# Side-chain replacements in a minibinder against glutathione transferase

Target, glutathione transferase: MLTLHHLGHSQSERIVWLCEELGLDYELKRYQRRSDNRLAPPEYKALHPMGTAPVLTDGDLVLGESGAICEYLIQTHGNGRLAVKPGEPSFPDYLYWFHFANGTLQPLVLQVRYLERVDPSDKNAPLQAAKDRFNLVFSTLEKRLGEAPYLAGNELTAADIMTVFTLTTMRLFKPYDLSPWPNILAYLQRIGARPAYRRAMQKADPDLTPVLGAVPK

Starting minibinder: GLTPEEARTPAGFAQSLEDMRQVLANLYRWLRRGRLDATADELDPILRGYLEQMLPFFTPEQAAEYRAEFDRTRARLRAEYDEWARRNA

The two are predicted to dock like this:
Amino acid sequence: MLTLHHLGHSQSERIVWLCEELGLDYELKRYQRRSDNRLAPPEYKALHPMGTAPVLTDGDLVLGESGAICEYLIQTHGNGRLAVKPGEPSFPDYLYWFHFANGTLQPLVLQVRYLERVDPSDKNAPLQAAKDRFNLVFSTLEKRLGEAPYLAGNELTAADIMTVFTLTTMRLFKPYDLSPWPNILAYLQRIGARPAYRRAMQKADPDLTPVLGAVPK
Amino acid sequence: GLTPEEARTPAGFAQSLEDMRQVLANLYRWLRRGRLDATADELDPILRGYLEQMLPFFTPEQAAEYRAEFDRTRARLRAEYDEWARRNA
Repeated sequence: MLTLHHLGHSQSERIVWLCEELGLDYELKRYQRRSDNRLAPPEYKALHPMGTAPVLTDGDLVLGESGAICEYLIQTHGNGRLAVKPGEPSFPDYLYWFHFANGTLQPLVLQVRYLERVDPSDKNAPLQAAKDRFNLVFSTLEKRLGEAPYLAGNELTAADIMTVFTLTTMRLFKPYDLSPWPNILAYLQRIGARPAYRRAMQKADPDLTPVLGAVPK
Repeated sequence: GLTPEEARTPAGFAQSLEDMRQVLANLYRWLRRGRLDATADELDPILRGYLEQMLPFFTPEQAAEYRAEFDRTRARLRAEYDEWARRNA
């Protein structure tokens, strides 16, 4: 039995969305963050040695890492849907953007926020370098979304699934504005119109209004 | 990109209008080329969503002008698309 362990207001929403896009038969188990500190509750942390979201279980299998879970579900339950196969023209773009999400984009957003907590002043040279990199990374994403409707090309793929959380829900915790990026803003409106995305967000976090606008609210 | 303050300057507002025209043009171009999984009617709420997210960055006077330009641009692009669709039916 396929069970997605969803931590509220977390990156495990990616996997709820993937399951809805693939039309999978799955159990969704929701866990609320602790009211006192907003961290994952002990029963969530016990699911996997890393104690982090997402976690997928499939019989005796316990699998972490959003990217690993996406590839697992696509190949073992999704018949290869939402991926691009080797040899197809869009395969290099799919590969690049799939790995860009957690290899470049999300870590940089976290890096900027952690550096700000250490010293938010303009005398913090590592922070200034990270902000310059942040602008380059978002310019690169913006340019791509002016060239194609989705990151890998004409159709939604797991590259988009991996990326959208950082541009949306994550901004409630690590705030930044998207006002400089009109193509990203238009992209989020397209994502928000997808029935599977709307179902996923309703199932995962029914009290959350998807953060699809320029302001992180 | 532009901050909200930059967007309100005359040059920043002009850039915001051009960006909006390009966003709309891209979407209709992709629709015509079969690069979007959507109909022209399904595009309407997506475009309206983009408009609504942009309006709070502007003064009331700018927002009115922006909405008017959005409406003109959308109507022109839709008419061009409908004509293209008739020719290629």

Every structure and outcome described here is a computed prediction, not a measurement.

## 1. Variant at Gly1

With leucine in place of the binder's Gly1, predicted binding is essentially unaffected. Glycine, at the tip of the N-terminal loop, only grazes target Pro180, whereas leucine rests against both Pro180 and Trp181. The added nonpolar contact brings no evident benefit, and the starting design remains the current lead.

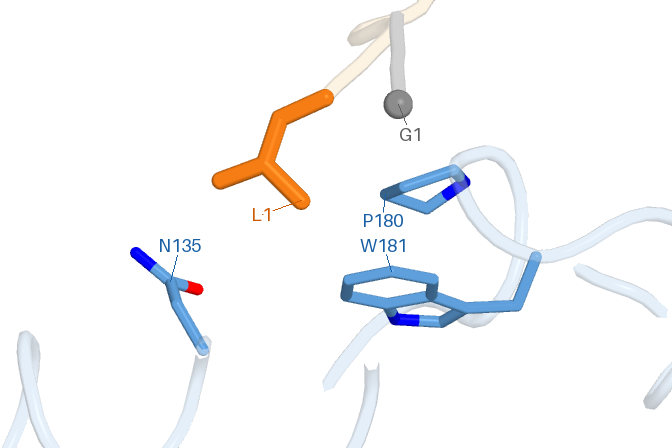
Leucine (orange) in place of Gly1 (gray), with target Asn135, Pro180 and Trp181 in blue. These views use one predicted model apiece and draw its polar contacts as dashes; some don't hold up in repeat predictions, and the text doesn't count them.

## 2. Variant at Asp19

When tyrosine stands in place of Asp19, the binder's hold on the target is predicted to loosen sharply. The aspartate, in helix 2, lies against target Pro182, and the variant cannot be placed reliably on the target. A bulky ring may be too large for this site. The replacement is not kept.

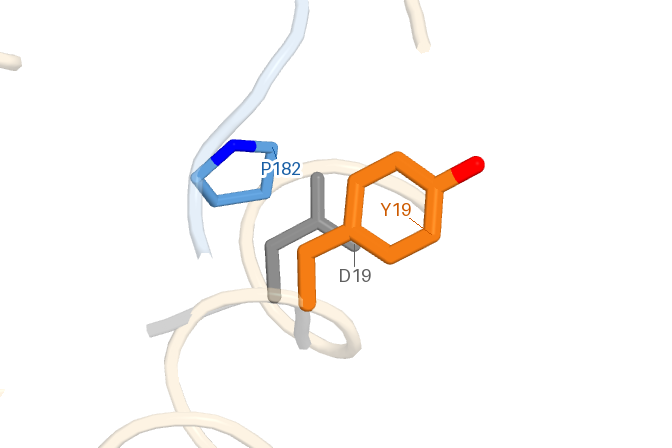
Tyrosine in place of Asp19, beside target Pro182.

## 3. Variant at Trp30

With leucine in place of Trp30, computed affinity falls far below that of the current lead. This helix 2 tryptophan covers target Gly146, Glu147, Ala148 and Pro149, where a helix runs into a loop. Leucine yields no dependable bound structure, suggesting that hydrophobicity alone cannot substitute for the broad indole ring. Tryptophan stays.

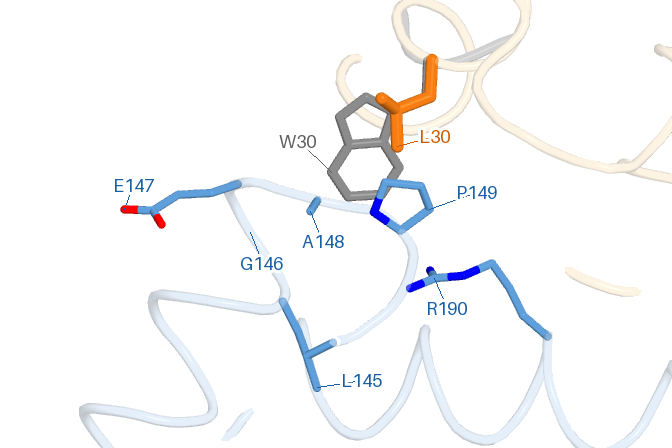
Leucine in place of Trp30, overlaid on the current lead's pose, with target Leu145 to Pro149 and Arg190.

## 4. Variant at Trp30

Modelled with the target, the variant with valine in place of Trp30 appears to be a much weaker binder. Its position on the target is uncertain, and it is set aside. Valine is probably too short to span target Gly146 to Pro149, and its β-branched side chain is generally less favorable in a helix.

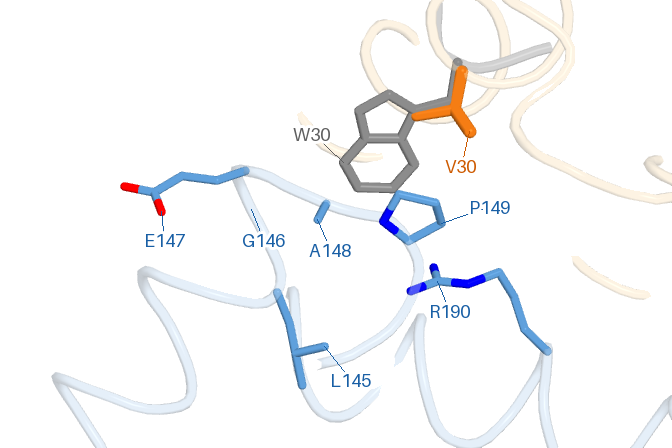
Valine in place of Trp30, superimposed on the current lead's pose near target Leu145 to Pro149 and Arg190.

## 5. Variant at Thr3

With isoleucine in place of Thr3, the binder is expected to bind far less tightly. The threonine, in the N-terminal loop, only brushes target Ser179, and no reliable complex emerges for the variant. So slight a contact does not explain the loss, although the hydroxyl might help cap the binder's first helix. Threonine is retained.

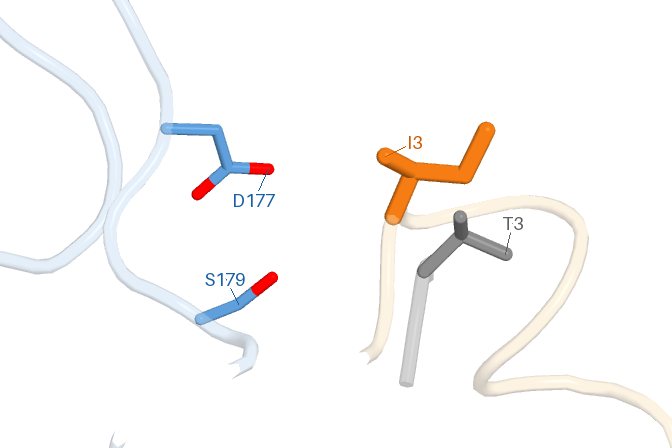
Isoleucine in place of Thr3, with target Asp177 and Ser179.

## 6. Variant at Leu36

With tryptophan in place of Leu36, predicted binding suffers. Leucine, in the loop between binder helices 2 and 3, sits against target Pro149, while tryptophan lies against target Arg190 instead. The larger side chain seems to give up a useful nonpolar fit with the proline, and it is not carried forward.

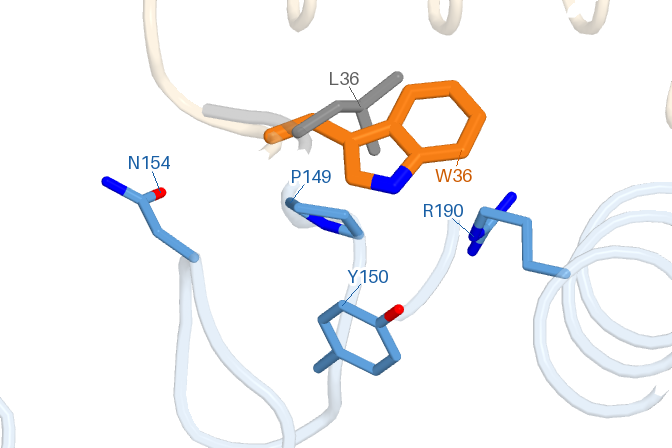
Tryptophan in place of Leu36, among target Pro149, Tyr150, Asn154 and Arg190.

## 7. Variant at Trp30

When threonine is present in place of Trp30, the binder's modelled hold loosens greatly. No well-defined binding arrangement is found. Small, β-branched and partly polar, threonine presumably cannot reproduce the flat surface that tryptophan lays over target Gly146 to Pro149. The current lead is unchanged.

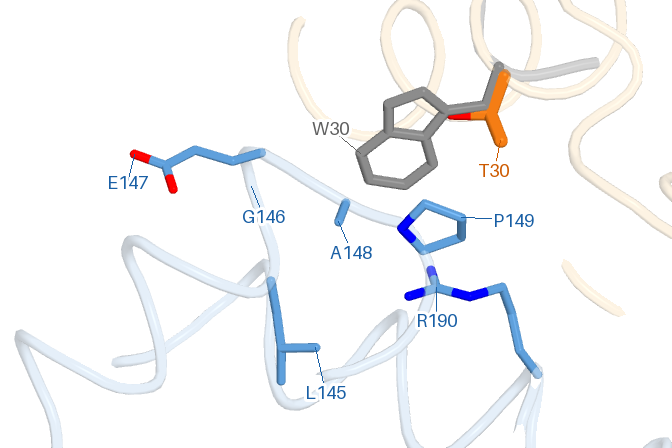
Threonine in place of Trp30, laid onto the current lead's pose beside target Leu145 to Pro149 and Arg190.

## 8. Variant at Ile46

With glutamine in place of Ile46, computed affinity declines steeply relative to the current lead. From helix 3, isoleucine nestles against Gln189, Arg190 and Ala193 on a target helix. The variant has no trustworthy placement, possibly because a polar amide is a poor match for the alanine methyl and the aliphatic stems of its neighbors. Isoleucine stays.

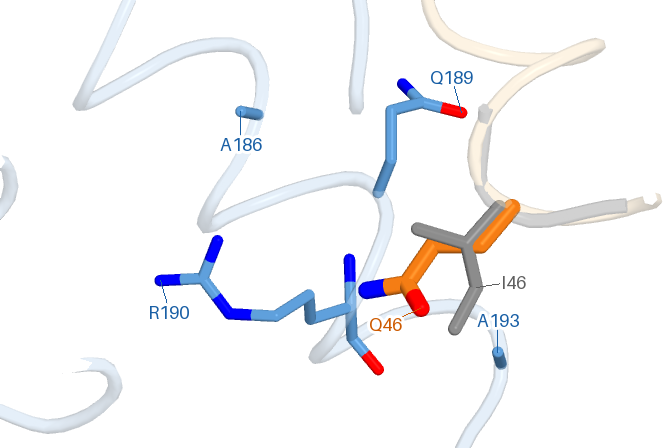
Glutamine in place of Ile46, overlaid on the current lead's pose, with target Ala186, Gln189, Arg190 and Ala193.

## 9. Variant at Ala7

In the modelled complex, the variant with leucine in place of Ala7 appears to be a much stronger binder. Alanine, in helix 1, has no consistent target contact, and leucine only skims target Ser179. Elsewhere, binder Met54 comes to rest on target Leu185. The direct contact seems too light to explain the gain, so leucine may act by settling the binder's helices. This variant becomes the current lead.

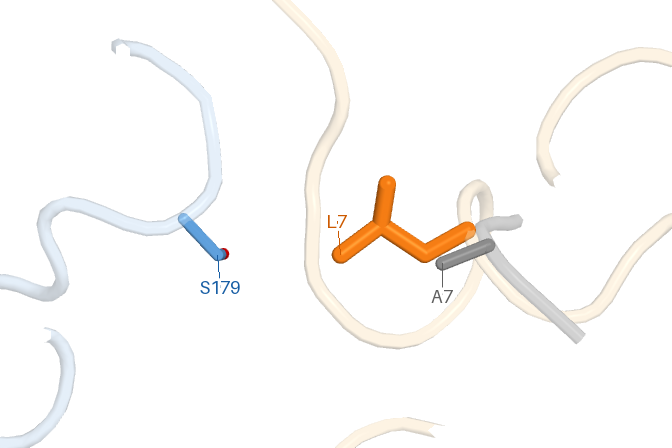
Leucine in place of Ala7, near target Ser179.

## 10. Variant at Gly1 and Pro4

With isoleucine in place of Gly1 and threonine in place of Pro4, the binder is expected to bind less tightly. Isoleucine leans on target Trp181, where glycine lightly touched Pro180 and Trp181. In helix 1, threonine exchanges proline's packing against target Asp177 for hydrogen bonds to Asp177 and Ser179. These contacts do not explain the decline, and neither replacement can be blamed alone. Both are dropped.

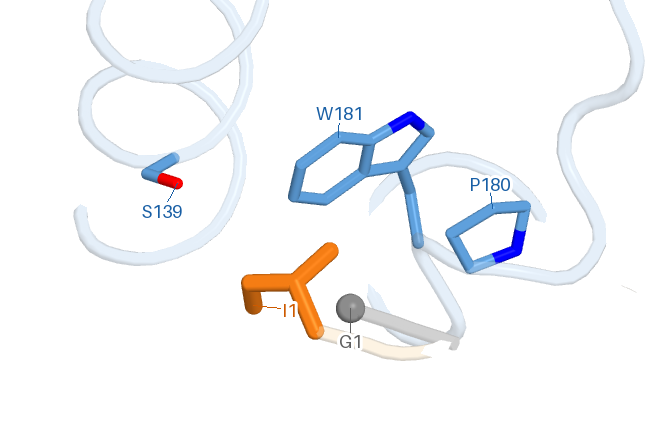
Isoleucine in place of Gly1, with target Ser139, Pro180 and Trp181.

## 11. Variant at Arg35 and Phe57

With alanine in place of Arg35 and valine in place of Phe57, predicted binding improves. The loop alanine still meets target Asn154 but lacks arginine's hydrogen bond to it. In helix 3, phenylalanine lay against target Ser179, Ala214 and Val215, whereas valine just reaches Ser179. Binder Gln53 and Met54 also lose contact with target Leu185. Such losses do not account for an improvement, and the two replacements are not separated. Both pass into the current lead.

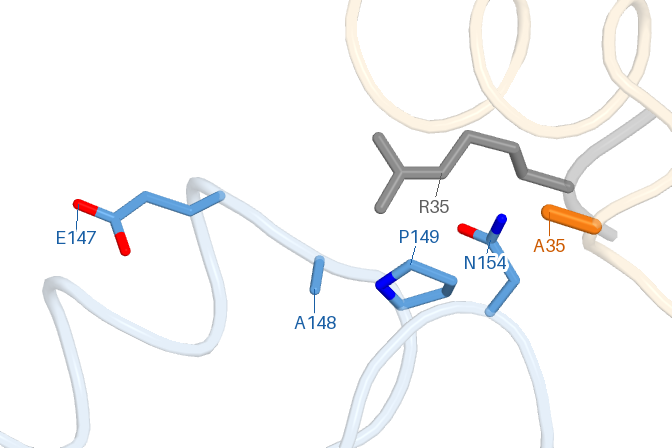
Alanine in place of Arg35, with target Glu147, Ala148, Pro149 and Asn154.

## 12. Variant at Leu27

When asparagine stands in place of Leu27, the binder's hold is predicted to tighten. Leucine, in helix 2, simply rests on target Arg190, while asparagine forms a hydrogen bond with it, plausibly a better match for the guanidinium group. Binder Leu36 also gains contact with that arginine, binder Asp37 forms a salt bridge with target Arg194, and binder Gln53 returns to target Leu185. The variant becomes the current lead.

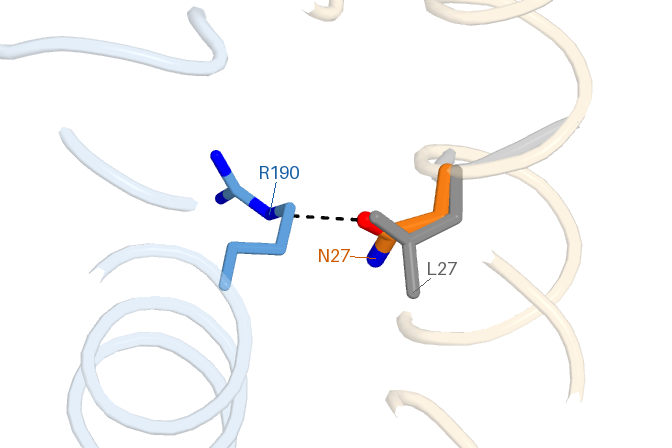
Asparagine in place of Leu27, beside target Arg190.

## 13. Variant at Gly49

With leucine in place of Gly49, computed affinity is on par with the current lead. Glycine, in helix 3, scarcely meets target Gln189, and leucine makes fuller contact with it. There appears to be room for a side chain here but little reward for filling it, so glycine is kept.

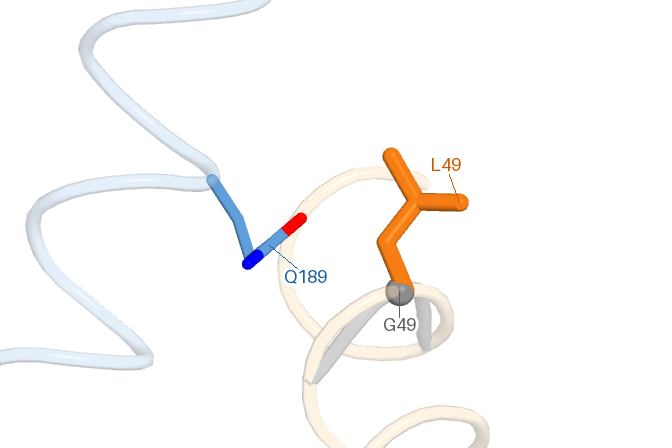
Leucine in place of Gly49, beside target Gln189.

## 14. Variant at Asp19

Modelled with the target, the variant with threonine in place of Asp19 seems no different as a binder. Both side chains lie against target Pro182. Taken with the tyrosine variant, this suggests that compact size matters more here than negative charge. The current lead keeps aspartate.

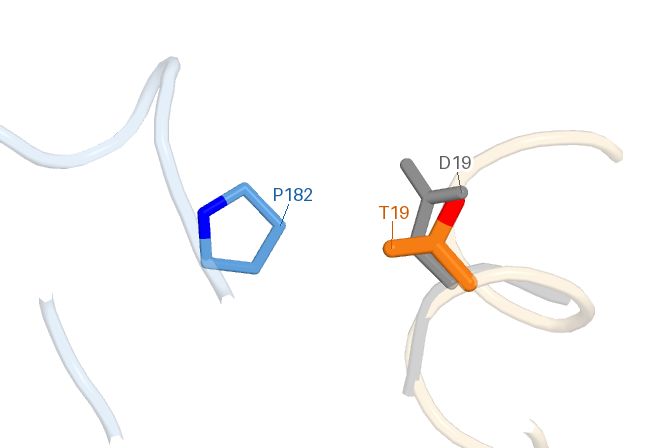
Threonine in place of Asp19, next to target Pro182.

## 15. Variant at Ile46

With phenylalanine in place of Ile46, the binder is expected to bind less tightly. The ring preserves contact with target Arg190 and Ala193 but loses Gln189. Since glutamine also fares poorly at this position, the site seems to need both nonpolar character and a suitable shape. Isoleucine is retained.

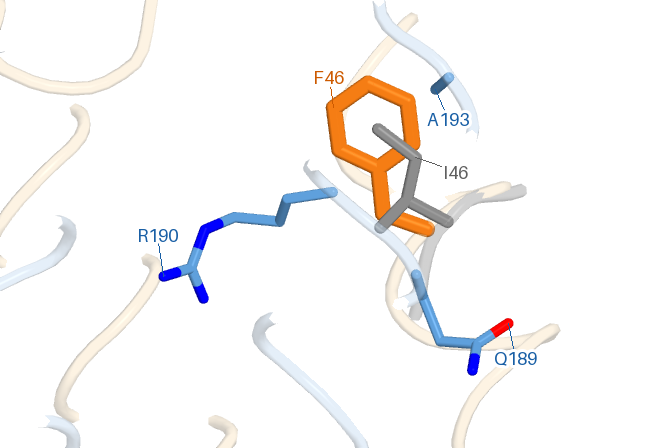
Phenylalanine in place of Ile46, with target Gln189, Arg190 and Ala193.

## 16. Variant at Trp30 and Gly49

With phenylalanine in place of Trp30 and alanine in place of Gly49, predicted binding suffers badly. In the current lead, tryptophan reaches target Arg190 as well as Gly146 to Pro149. Phenylalanine keeps Glu147 to Pro149 but misses Gly146 and Arg190, while alanine firms up a faint contact with target Gln189. The smaller ring is the likelier cause, since position 49 tolerates leucine, but it is not tested alone. Neither replacement is kept.

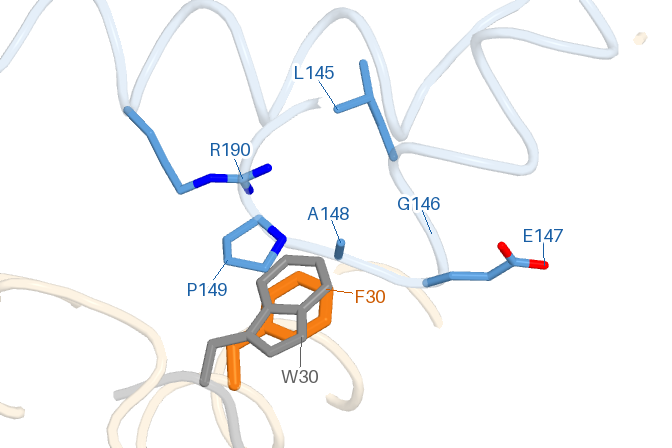
Phenylalanine in place of Trp30, with target Leu145 to Pro149 and Arg190.

## 17. Variant at Trp30 and Ala35

With methionine in place of Trp30 and arginine in place of Ala35, the binder's modelled hold loosens greatly. Of tryptophan's target partners, methionine retains only Ala148 and Pro149, while arginine, like alanine, lies against target Asn154. Binder Leu7 settles onto target Ser179, but binder Asp37 loses its salt bridge to target Arg194. Binder Gln53 loses both its contact with target Leu185 and its hydrogen bond to the backbone of target Ala214. The result fits the other Trp30 variants, although the arginine may contribute. Both replacements are discarded.

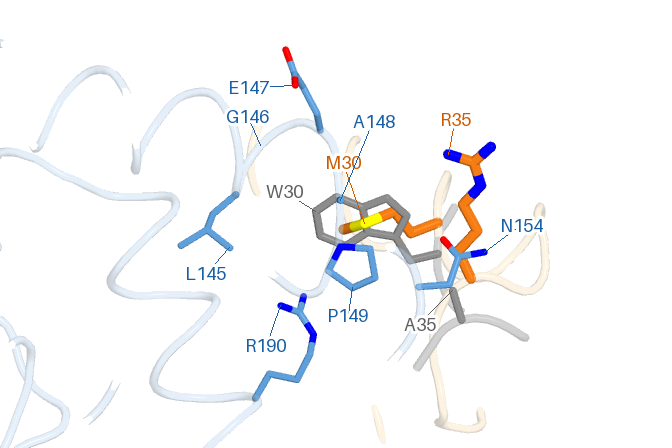
Methionine in place of Trp30 and arginine in place of Ala35, with target Leu145 to Pro149, Asn154 and Arg190.

## 18. Variant at Leu36

With asparagine in place of Leu36, computed affinity declines relative to the current lead. Leucine bridges target Pro149 and Arg190, whereas asparagine only grazes the arginine. Binder Trp30 also parts from target Arg190, and binder Met54 from target Ser179. New contacts of binder Leu7 with target Ser179 and binder Asp37 with target Tyr150 apparently do not compensate. A small polar side chain probably leaves this junction underfilled, and leucine stays.

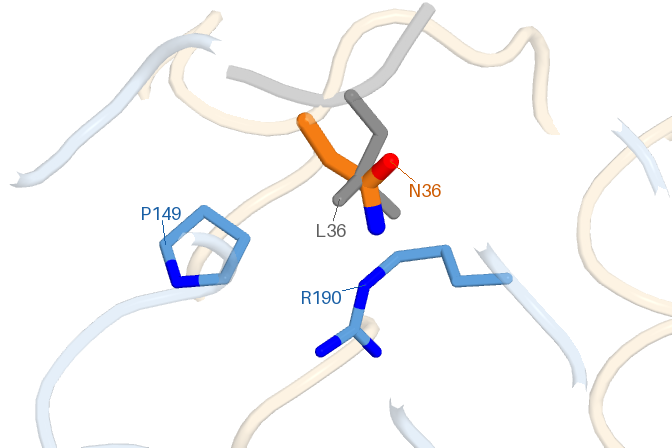
Asparagine in place of Leu36, with target Pro149 and Arg190.

## The best design and what the target favors

The best design is variant 12, which is predicted to bind far better than the start. It carries leucine in place of Ala7, asparagine in place of Leu27, alanine in place of Arg35 and valine in place of Phe57.

Final sequence: GLTPEELRTPAGFAQSLEDMRQVLANNYRWLRRGALDATADELDPILRGYLEQMLPVFTPEQAAEYRAEFDRTRARLRAEYDEWARRNA

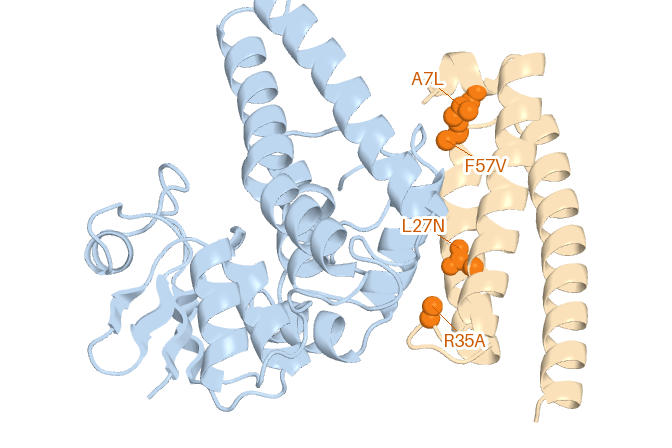
The final complex, with the target in pale blue, the binder in pale orange and side chains that differ from the start as orange spheres.

The predictions favor a binder that surrounds target Arg190 with well-fitted nonpolar side chains and a hydrogen-bonding partner. Binder Trp30 spans from this arginine to target Gly146 through Pro149, binder Leu36 links it to target Pro149, and binder Ile46 covers it along with target Gln189 and Ala193. Binder Asn27 supplies the hydrogen bond.

Around this center, binder Asp37 pairs with target Arg194, and binder Asn26 and Gln53 hydrogen-bond to the target backbone at Gly146 and Ala214, respectively. Binder Val23, Tyr50 and Met54 together cover target Pro182, Leu185 and Ala186. These positions are not varied, so their importance is inferred from contacts alone.

Elsewhere on the binder, the predictions favor leucine at position 7, threonine at 3, a compact residue at 19, and Ala35 with Val57 as a pair. They disfavor every tested replacement of Trp30, isoleucine at 3, the aromatic rings tried at 19, 36 and 46, and the polar amides tried at 36 and 46. Extra packing at positions 1 and 49 brings no predicted gain, so a side chain's fit to its site appears to matter more than added contact.